# Substitutions in a nanobody against a DUF1902 domain-containing protein

The target is a DUF1902 domain-containing protein: MKEWEVIFADQKGEPSALLLHAEHCPSEEDAARAIRSHLFPVMDELDLNDFQDRIISPTARWLKEHSGVTITSIHEVP

The starting nanobody, numbered sequentially along its chain, is: QVQLVETGGGLVQPGGSLRLSCTASGFTHPFGLATWYRQAPGKQRELVAVISLSGRFRNYTDSVRGRFTISRDNTKNMVYLQMNSLKPEDTAVYYCNVEGSDSWGQGTQVTVSS

Predicted complex (target, then binder):
């Protein structure tokens, strides 16, 4: 397992970070789900899938559109 | 208890340079994302520069890009801000913050004046 740092802008536009453990670089959607769980733990119980449009990265889109949270970058921690 | 100590400020002429240091006590391992902020009298505290744990992510506010460089030494739990080509507009108290902590140091005064 490797350690990955996910850099994002929070609801106030301030830089923030999460650490994830995974063998491979997390996808945008993996990072977005972790950010959502961190910032909005109550909403973790909701399924936000869009089956009609098959939107790429629906959690990342939701974070940007409803809270202003955006993913900046993902980097392996050596 | 996390304590932050900023050092390296002072009085300098326009065009001069200063190097700020931030020591974060209360950690036995490298801390995560670190940020320099500054606050001029009567203004809100503003972000100046940010560096990630790995150092692979660095960013700057537009007014300092190309003049300031953020860096860190994870073996010493220190963060630095090299400030070159200083302008009167850079006059402020400079603060570091680690991992978005609610703890703040007293800051270090930077004054750029002829």
């Amino acid at each position: 397992m490797k350690e990955w740092e996910v850099i994002f802008a929070d609801q106030k536009g301030e830089p923030s970070a999460l650490l994830l453990h995974a063998e491979h670089c997390p996808s945008e959607e993996d990072a977005a789900r972790a950010i959502r769980s961190h910032l909005f733990p109550v909403m973790d119980e909701l399924d936000l899938n869009d089956f009609q449009d098959r939107i790429i990265s629906p959690t990342a889109r939701w974070l940007k559109e409803h809270s202003g949270v955006t993913i900046t970058s993902i980097h392996e921690v050596p | 208890q996390v304590q932050l100590v900023e050092t390296g400020g002072g009085l300098v002429q326009p065009g001069g340079s200063l190097r700020l240091s931030c020591t974060a006590s209360g950690f036995t391992h490298p801390f995560g994302l670190a940020t320099w902020y500054r606050q001029a009298p009567g203004k809100q505290r503003e972000l100046v520069a940010v560096i990630s744990l790995s150092g692979r992510f660095r960013n700057y506010t537009d007014s300092v890009r190309g003049r300031f460089t953020i860096s860190r030494d994870n073996t010493k739990n220190m963060v630095y801000l090299q400030m070159n080509s200083l302008k009167p507009e850079d006059t402020a108290v400079y603060y570091c913050n680690v991992e978005g902590s609610d703890s703040w140091g007293q800051g270090t005064q930077v004054t750029v004046s002829s």

All structures and binding effects here are computed rather than measured.

1. The L33I/L53V/S54A/F57N form of the binder is predicted to grip the target less tightly than the starting design. Originally, L33 in CDR1 rests on target P15, S16 and A17. In CDR2, L53 and S54 hydrogen-bond to target E5, and F57 covers target I7 and T72. The mutant cannot be placed reliably; losing a hydroxyl and an aromatic ring may both matter.

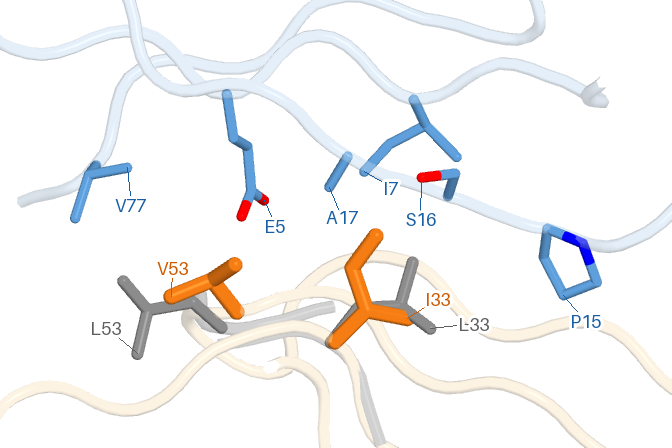
L53V and L33I overlaid on the earlier pose, with old side chains gray, new ones orange and target residues, including E5, P15 and V77, blue. In every panel, a dashed line is a polar contact in that particular model; only those that persist from model to model count as bonds in the text.

2. L53H and F57N in the binder: likely a far poorer binder than the current lead, still the starting design. L53 normally lies against target V77, and F57 against target I7 and T72. Polar replacements plausibly suit these greasy contacts badly, though the mutant's binding geometry is uncertain.

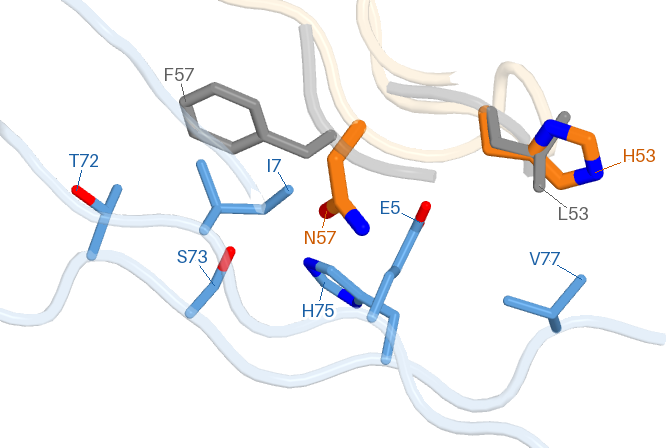
F57N and L53H overlaid on the earlier pose, near target E5, I7, T72 and V77.

3. With V50W and S52K in CDR2, predicted binding worsens sharply. V50 sits on target P15, while S52 hydrogen-bonds to target E5. Lysine could in principle pair with that glutamate, but no convincing complex emerges, perhaps because one or both replacements need too much room.

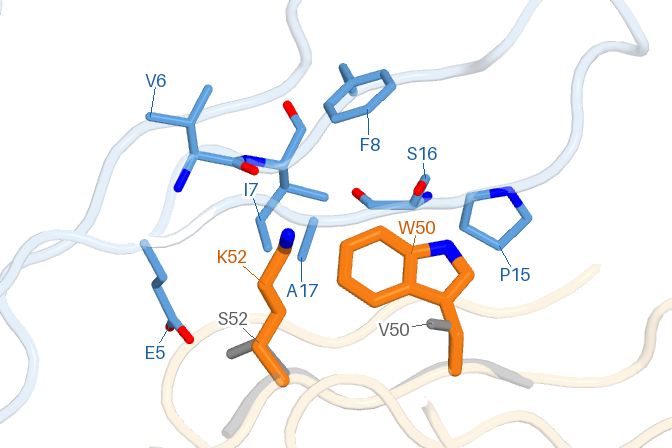
S52K and V50W superimposed on the earlier pose, beside target E5, I7 and P15.

4. The S54N/F57Y form is expected to hold the target less tightly. Binder S54 engages target E5 through both backbone and side chain, an arrangement asparagine may not reproduce, whereas tyrosine preserves the ring at 57. With no dependable structure, this mutant alone cannot separate the two effects.

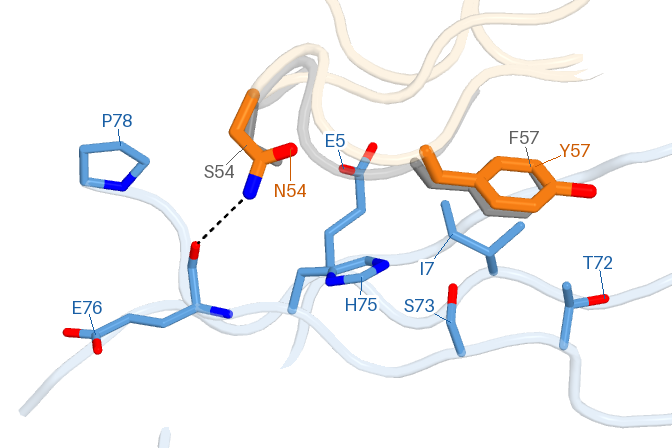
F57Y and S54N with target E5, I7, T72 and H75.

5. S52I alone: likely a much weaker binder than the current lead. Isoleucine removes the hydroxyl that bonds to target E5, and the nanobody no longer docks convincingly. A branched hydrocarbon is presumably a poor neighbour for the carboxylate, in both size and polarity.

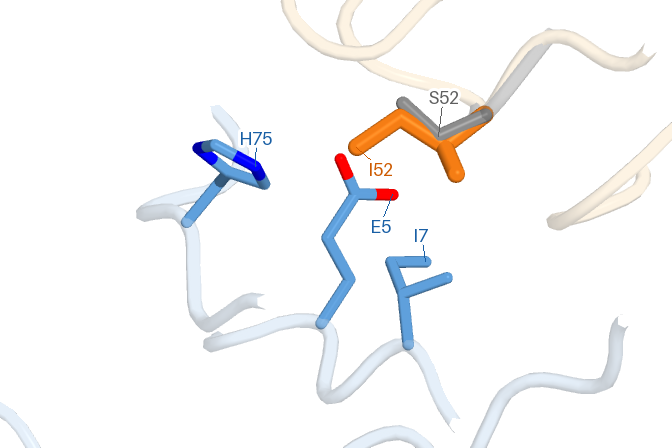
S52I laid onto the earlier pose, with target E5, I7 and H75.

6. For S52Y with F57S, modelled binding falls steeply. Binder position 52 trades a compact partner for target E5 for a large ring, while 57 gives up the ring covering target I7 and T72. Either could be responsible, and the new contacts cannot be trusted.

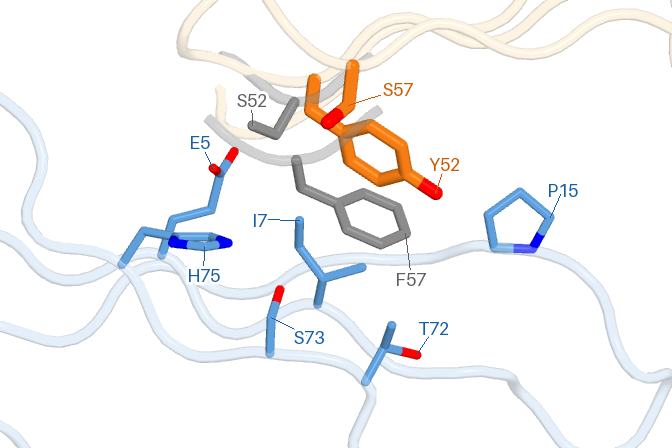
S52Y and F57S among target E5, I7, P15 and T72.

7. The V50E/R56K form is predicted to grip far less tightly. In CDR2, R56 leans on target H75 and hydrogen-bonds to the backbone of target E76. Lysine keeps the charge but lacks the flat guanidinium, and V50E brings a charge to the nonpolar contact with target P15. Both are plausible costs, but the mutant's placement is unresolved.

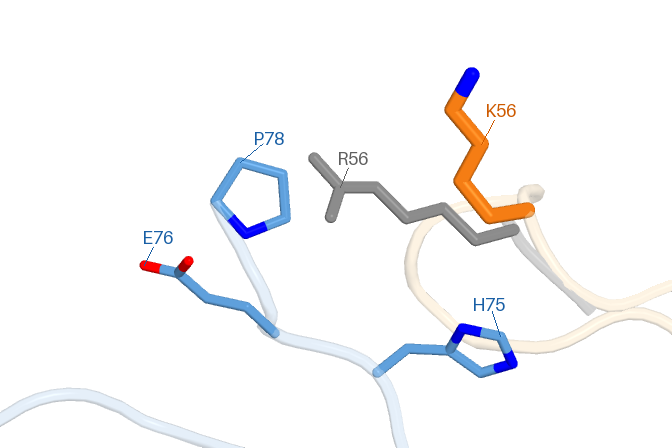
R56K overlaid on the earlier pose, beside target H75, E76 and P78.

8. F57Y by itself: likely a better binder, and it becomes the current lead. Tyrosine covers target I7 and T72 just as phenylalanine does, so the contacts do not explain the gain. The result does point to S54N as the harmful substitution in mutant 4.

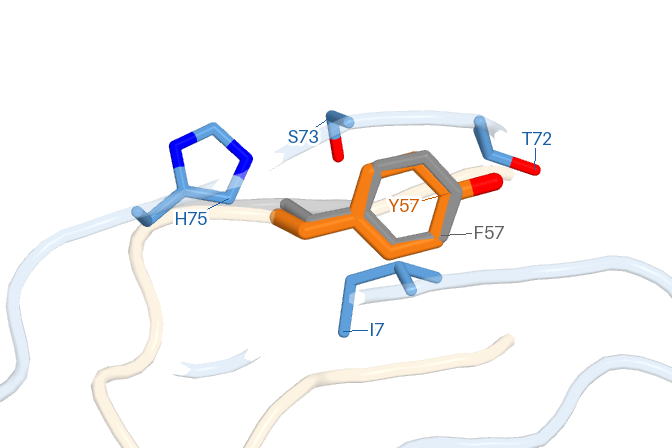
F57Y with target I7, T72, S73 and H75.

9. When L33H and R56H are added, computed binding worsens greatly. In the current lead, L33 also reaches target I7; H33 loses that contact and hydrogen-bonds to the backbone of target P15. H56 keeps target H75 but lets go of E76 and P78. Elsewhere, binder Y37 meets target E14 and binder S52 meets target I7, but S52 and S54 both lose their hydrogen bonds to target E5. Those losses probably outweigh the new contacts.

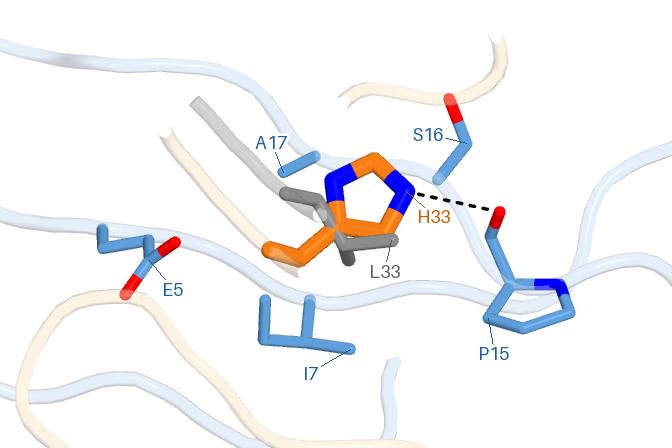
L33H with target E5, I7, P15, S16 and A17.

10. The S52Y form of the current lead is expected to grip much less tightly. The serine that bonds to target E5 is gone, and no well-defined complex results. Tyrosine has a hydroxyl too, but much farther from the backbone. Together with S52I, this suggests that the site needs a small hydrogen-bond donor.

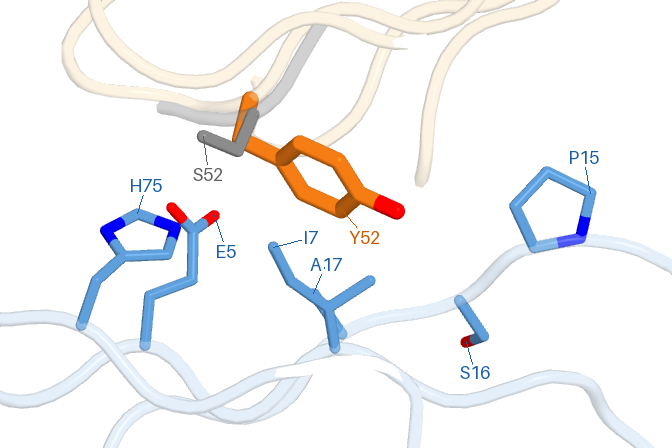
S52Y with target E5, I7, P15 and H75.

11. G32L in CDR1 and G100N in CDR3: likely a better binder than the current lead, and both are carried forward. Where glycine made no lasting contact, L32 lies across target A17, L18 and L19, and binder S52 also picks up target I7. Position 100 has no persistent partner before or after. Covering that hydrophobic stretch of strand is the likelier explanation, although neither substitution is tested alone.

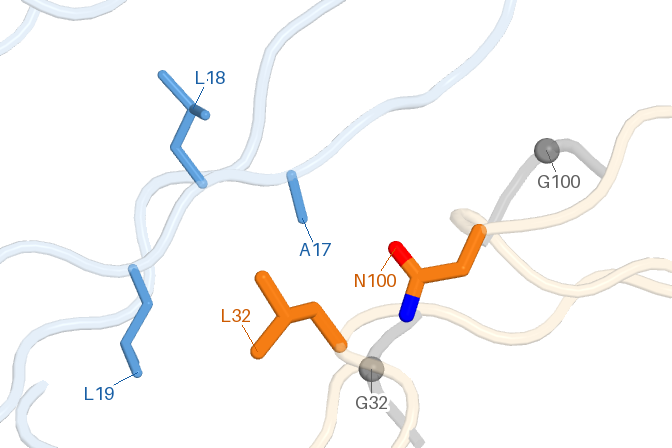
G32L and G100N with target A17, L18 and L19.

12. With F31P in CDR1, G55K and R58I in CDR2, and E99D in CDR3, predicted binding improves, and all four join the current lead. None of these positions steadily touches the target in either form. However, binder H29 now hydrogen-bonds to target E3 and rests on L19, and binder N100 hydrogen-bonds to target S16. The effect may come through loop shape, with no single substitution identifiable as the cause.

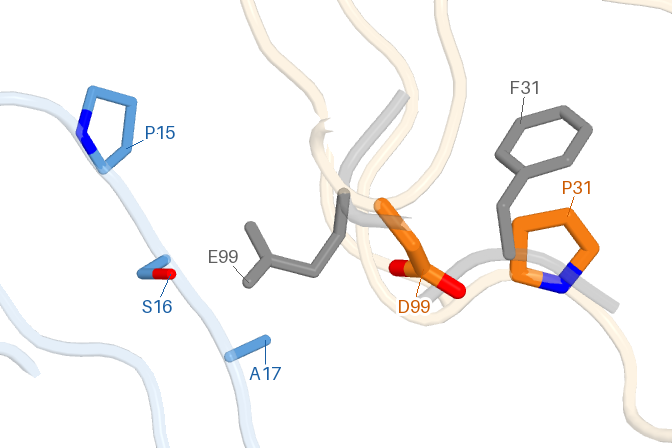
E99D and F31P with target P15, S16 and A17.

13. The L32V/L53P form is modelled as gripping far less tightly. The shorter V32 keeps target A17 and L19 but misses L18. P53 only grazes target E5, losing the backbone hydrogen bond, as expected for a residue with no amide hydrogen, along with the contact to target V77. Binder H29 also leaves target E3 and L19, and binder L33 leaves target I7, suggesting a wider disturbance.

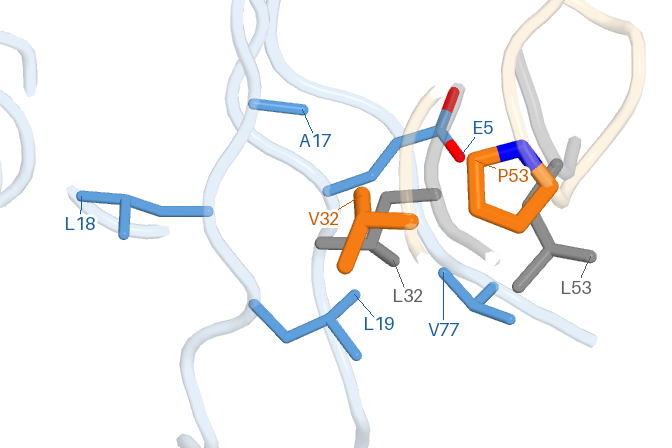
L32V and L53P with target E5, A17, L18, L19 and V77.

14. H29M, L32W, R56Y and Y57W together: likely a far poorer binder than the current lead. All four replace interface residues, with H29 and L32 meeting the target around L19, R56 at H75, and Y57 at I7 and T72. The added aromatic bulk may overfill these sites, but there is no reliable pose to check.

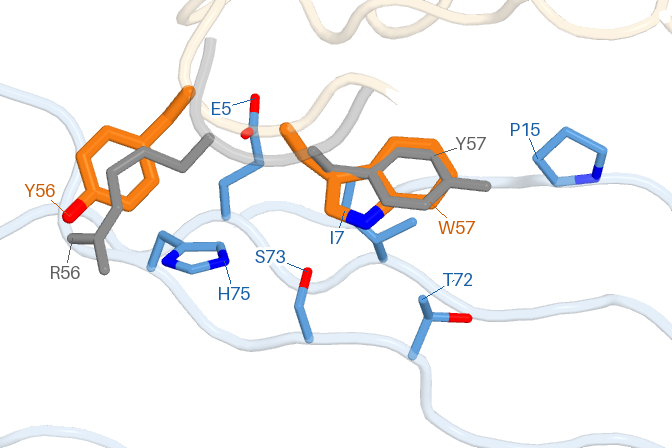
Y57W and R56Y with target I7, T72, S73 and H75.

15. For L33E, S52R, R56K and Y57N, predicted binding drops heavily. Binder L33, S52 and Y57 all converge on target I7, and R56 lies against target H75. The mutant's arrangement is undetermined, but surrounding an isoleucine with charged and polar groups, while removing a serine partner of target E5, is probably unfavorable.

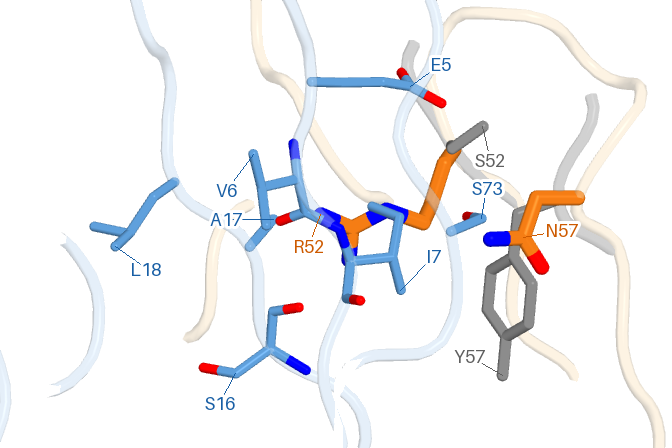
Y57N and S52R superimposed on the earlier pose, near target E5, I7 and S73.

16. The H29R/I58T form is predicted to grip about as tightly as the current lead, which stays unchanged. R29 gives up the histidine's contacts with target E3 and L19, and position 58 still has no steady partner. The H29 contacts therefore seem dispensable, unless I58T compensates for their loss.

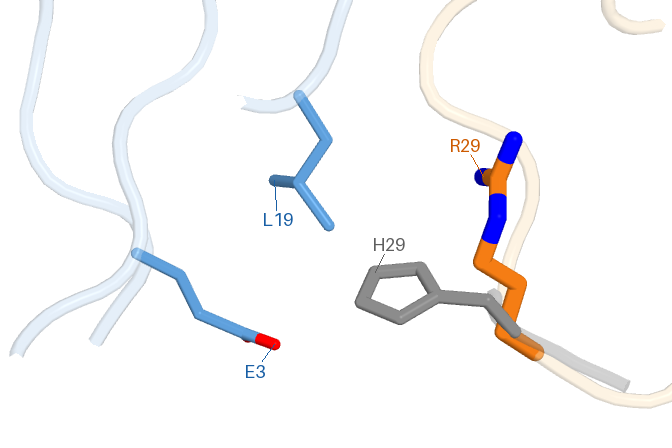
H29R with target E3 and L19.

The best design overall is mutant 12, predicted to bind far better than the start, with a confidently modelled interface. It carries F31P, G32L, G55K, F57Y, R58I, E99D and G100N: QVQLVETGGGLVQPGGSLRLSCTASGFTHPPLLATWYRQAPGKQRELVAVISLSKRYINYTDSVRGRFTISRDNTKNMVYLQMNSLKPEDTAVYYCNVDNSDSWGQGTQVTVSS

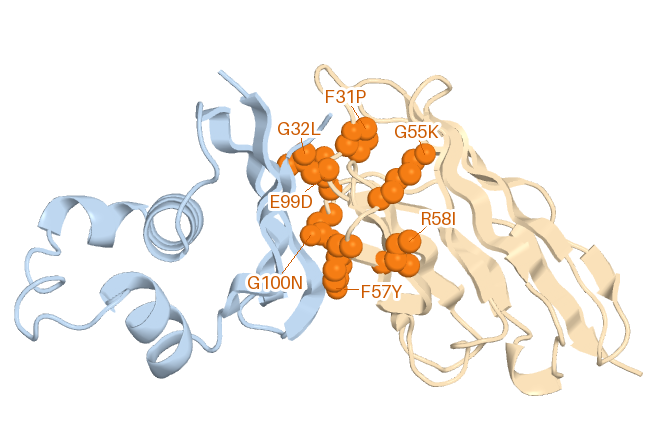
The final complex, with the target pale blue, the binder pale orange and side chains that differ from the start as orange spheres.

The predictions favor a binder that holds target E5 with CDR2: small serines at 52 and 54, and a residue such as L53 that offers a backbone hydrogen bond while covering target V77. Around this polar centre they favor well-fitted nonpolar packing. Binder L33, V50 and framework L47 meet target P15, binder L32 spans target A17 to L19, and an aromatic ring at 57, preferably tyrosine, covers target I7 and T72. Binder R56 rests on target H75, and binder N100 hydrogen-bonds to target S16 and the P15 backbone. Positions 29 and 58 appear more forgiving.

The clearest things to avoid are a larger residue at 52 and asparagine at 54. Judging only from combined substitutions, the predictions also disfavor proline at 53, charged or polar groups at 33 and 50, small polar residues at 57, replacing R56, and tryptophan at 32, 50 or 57.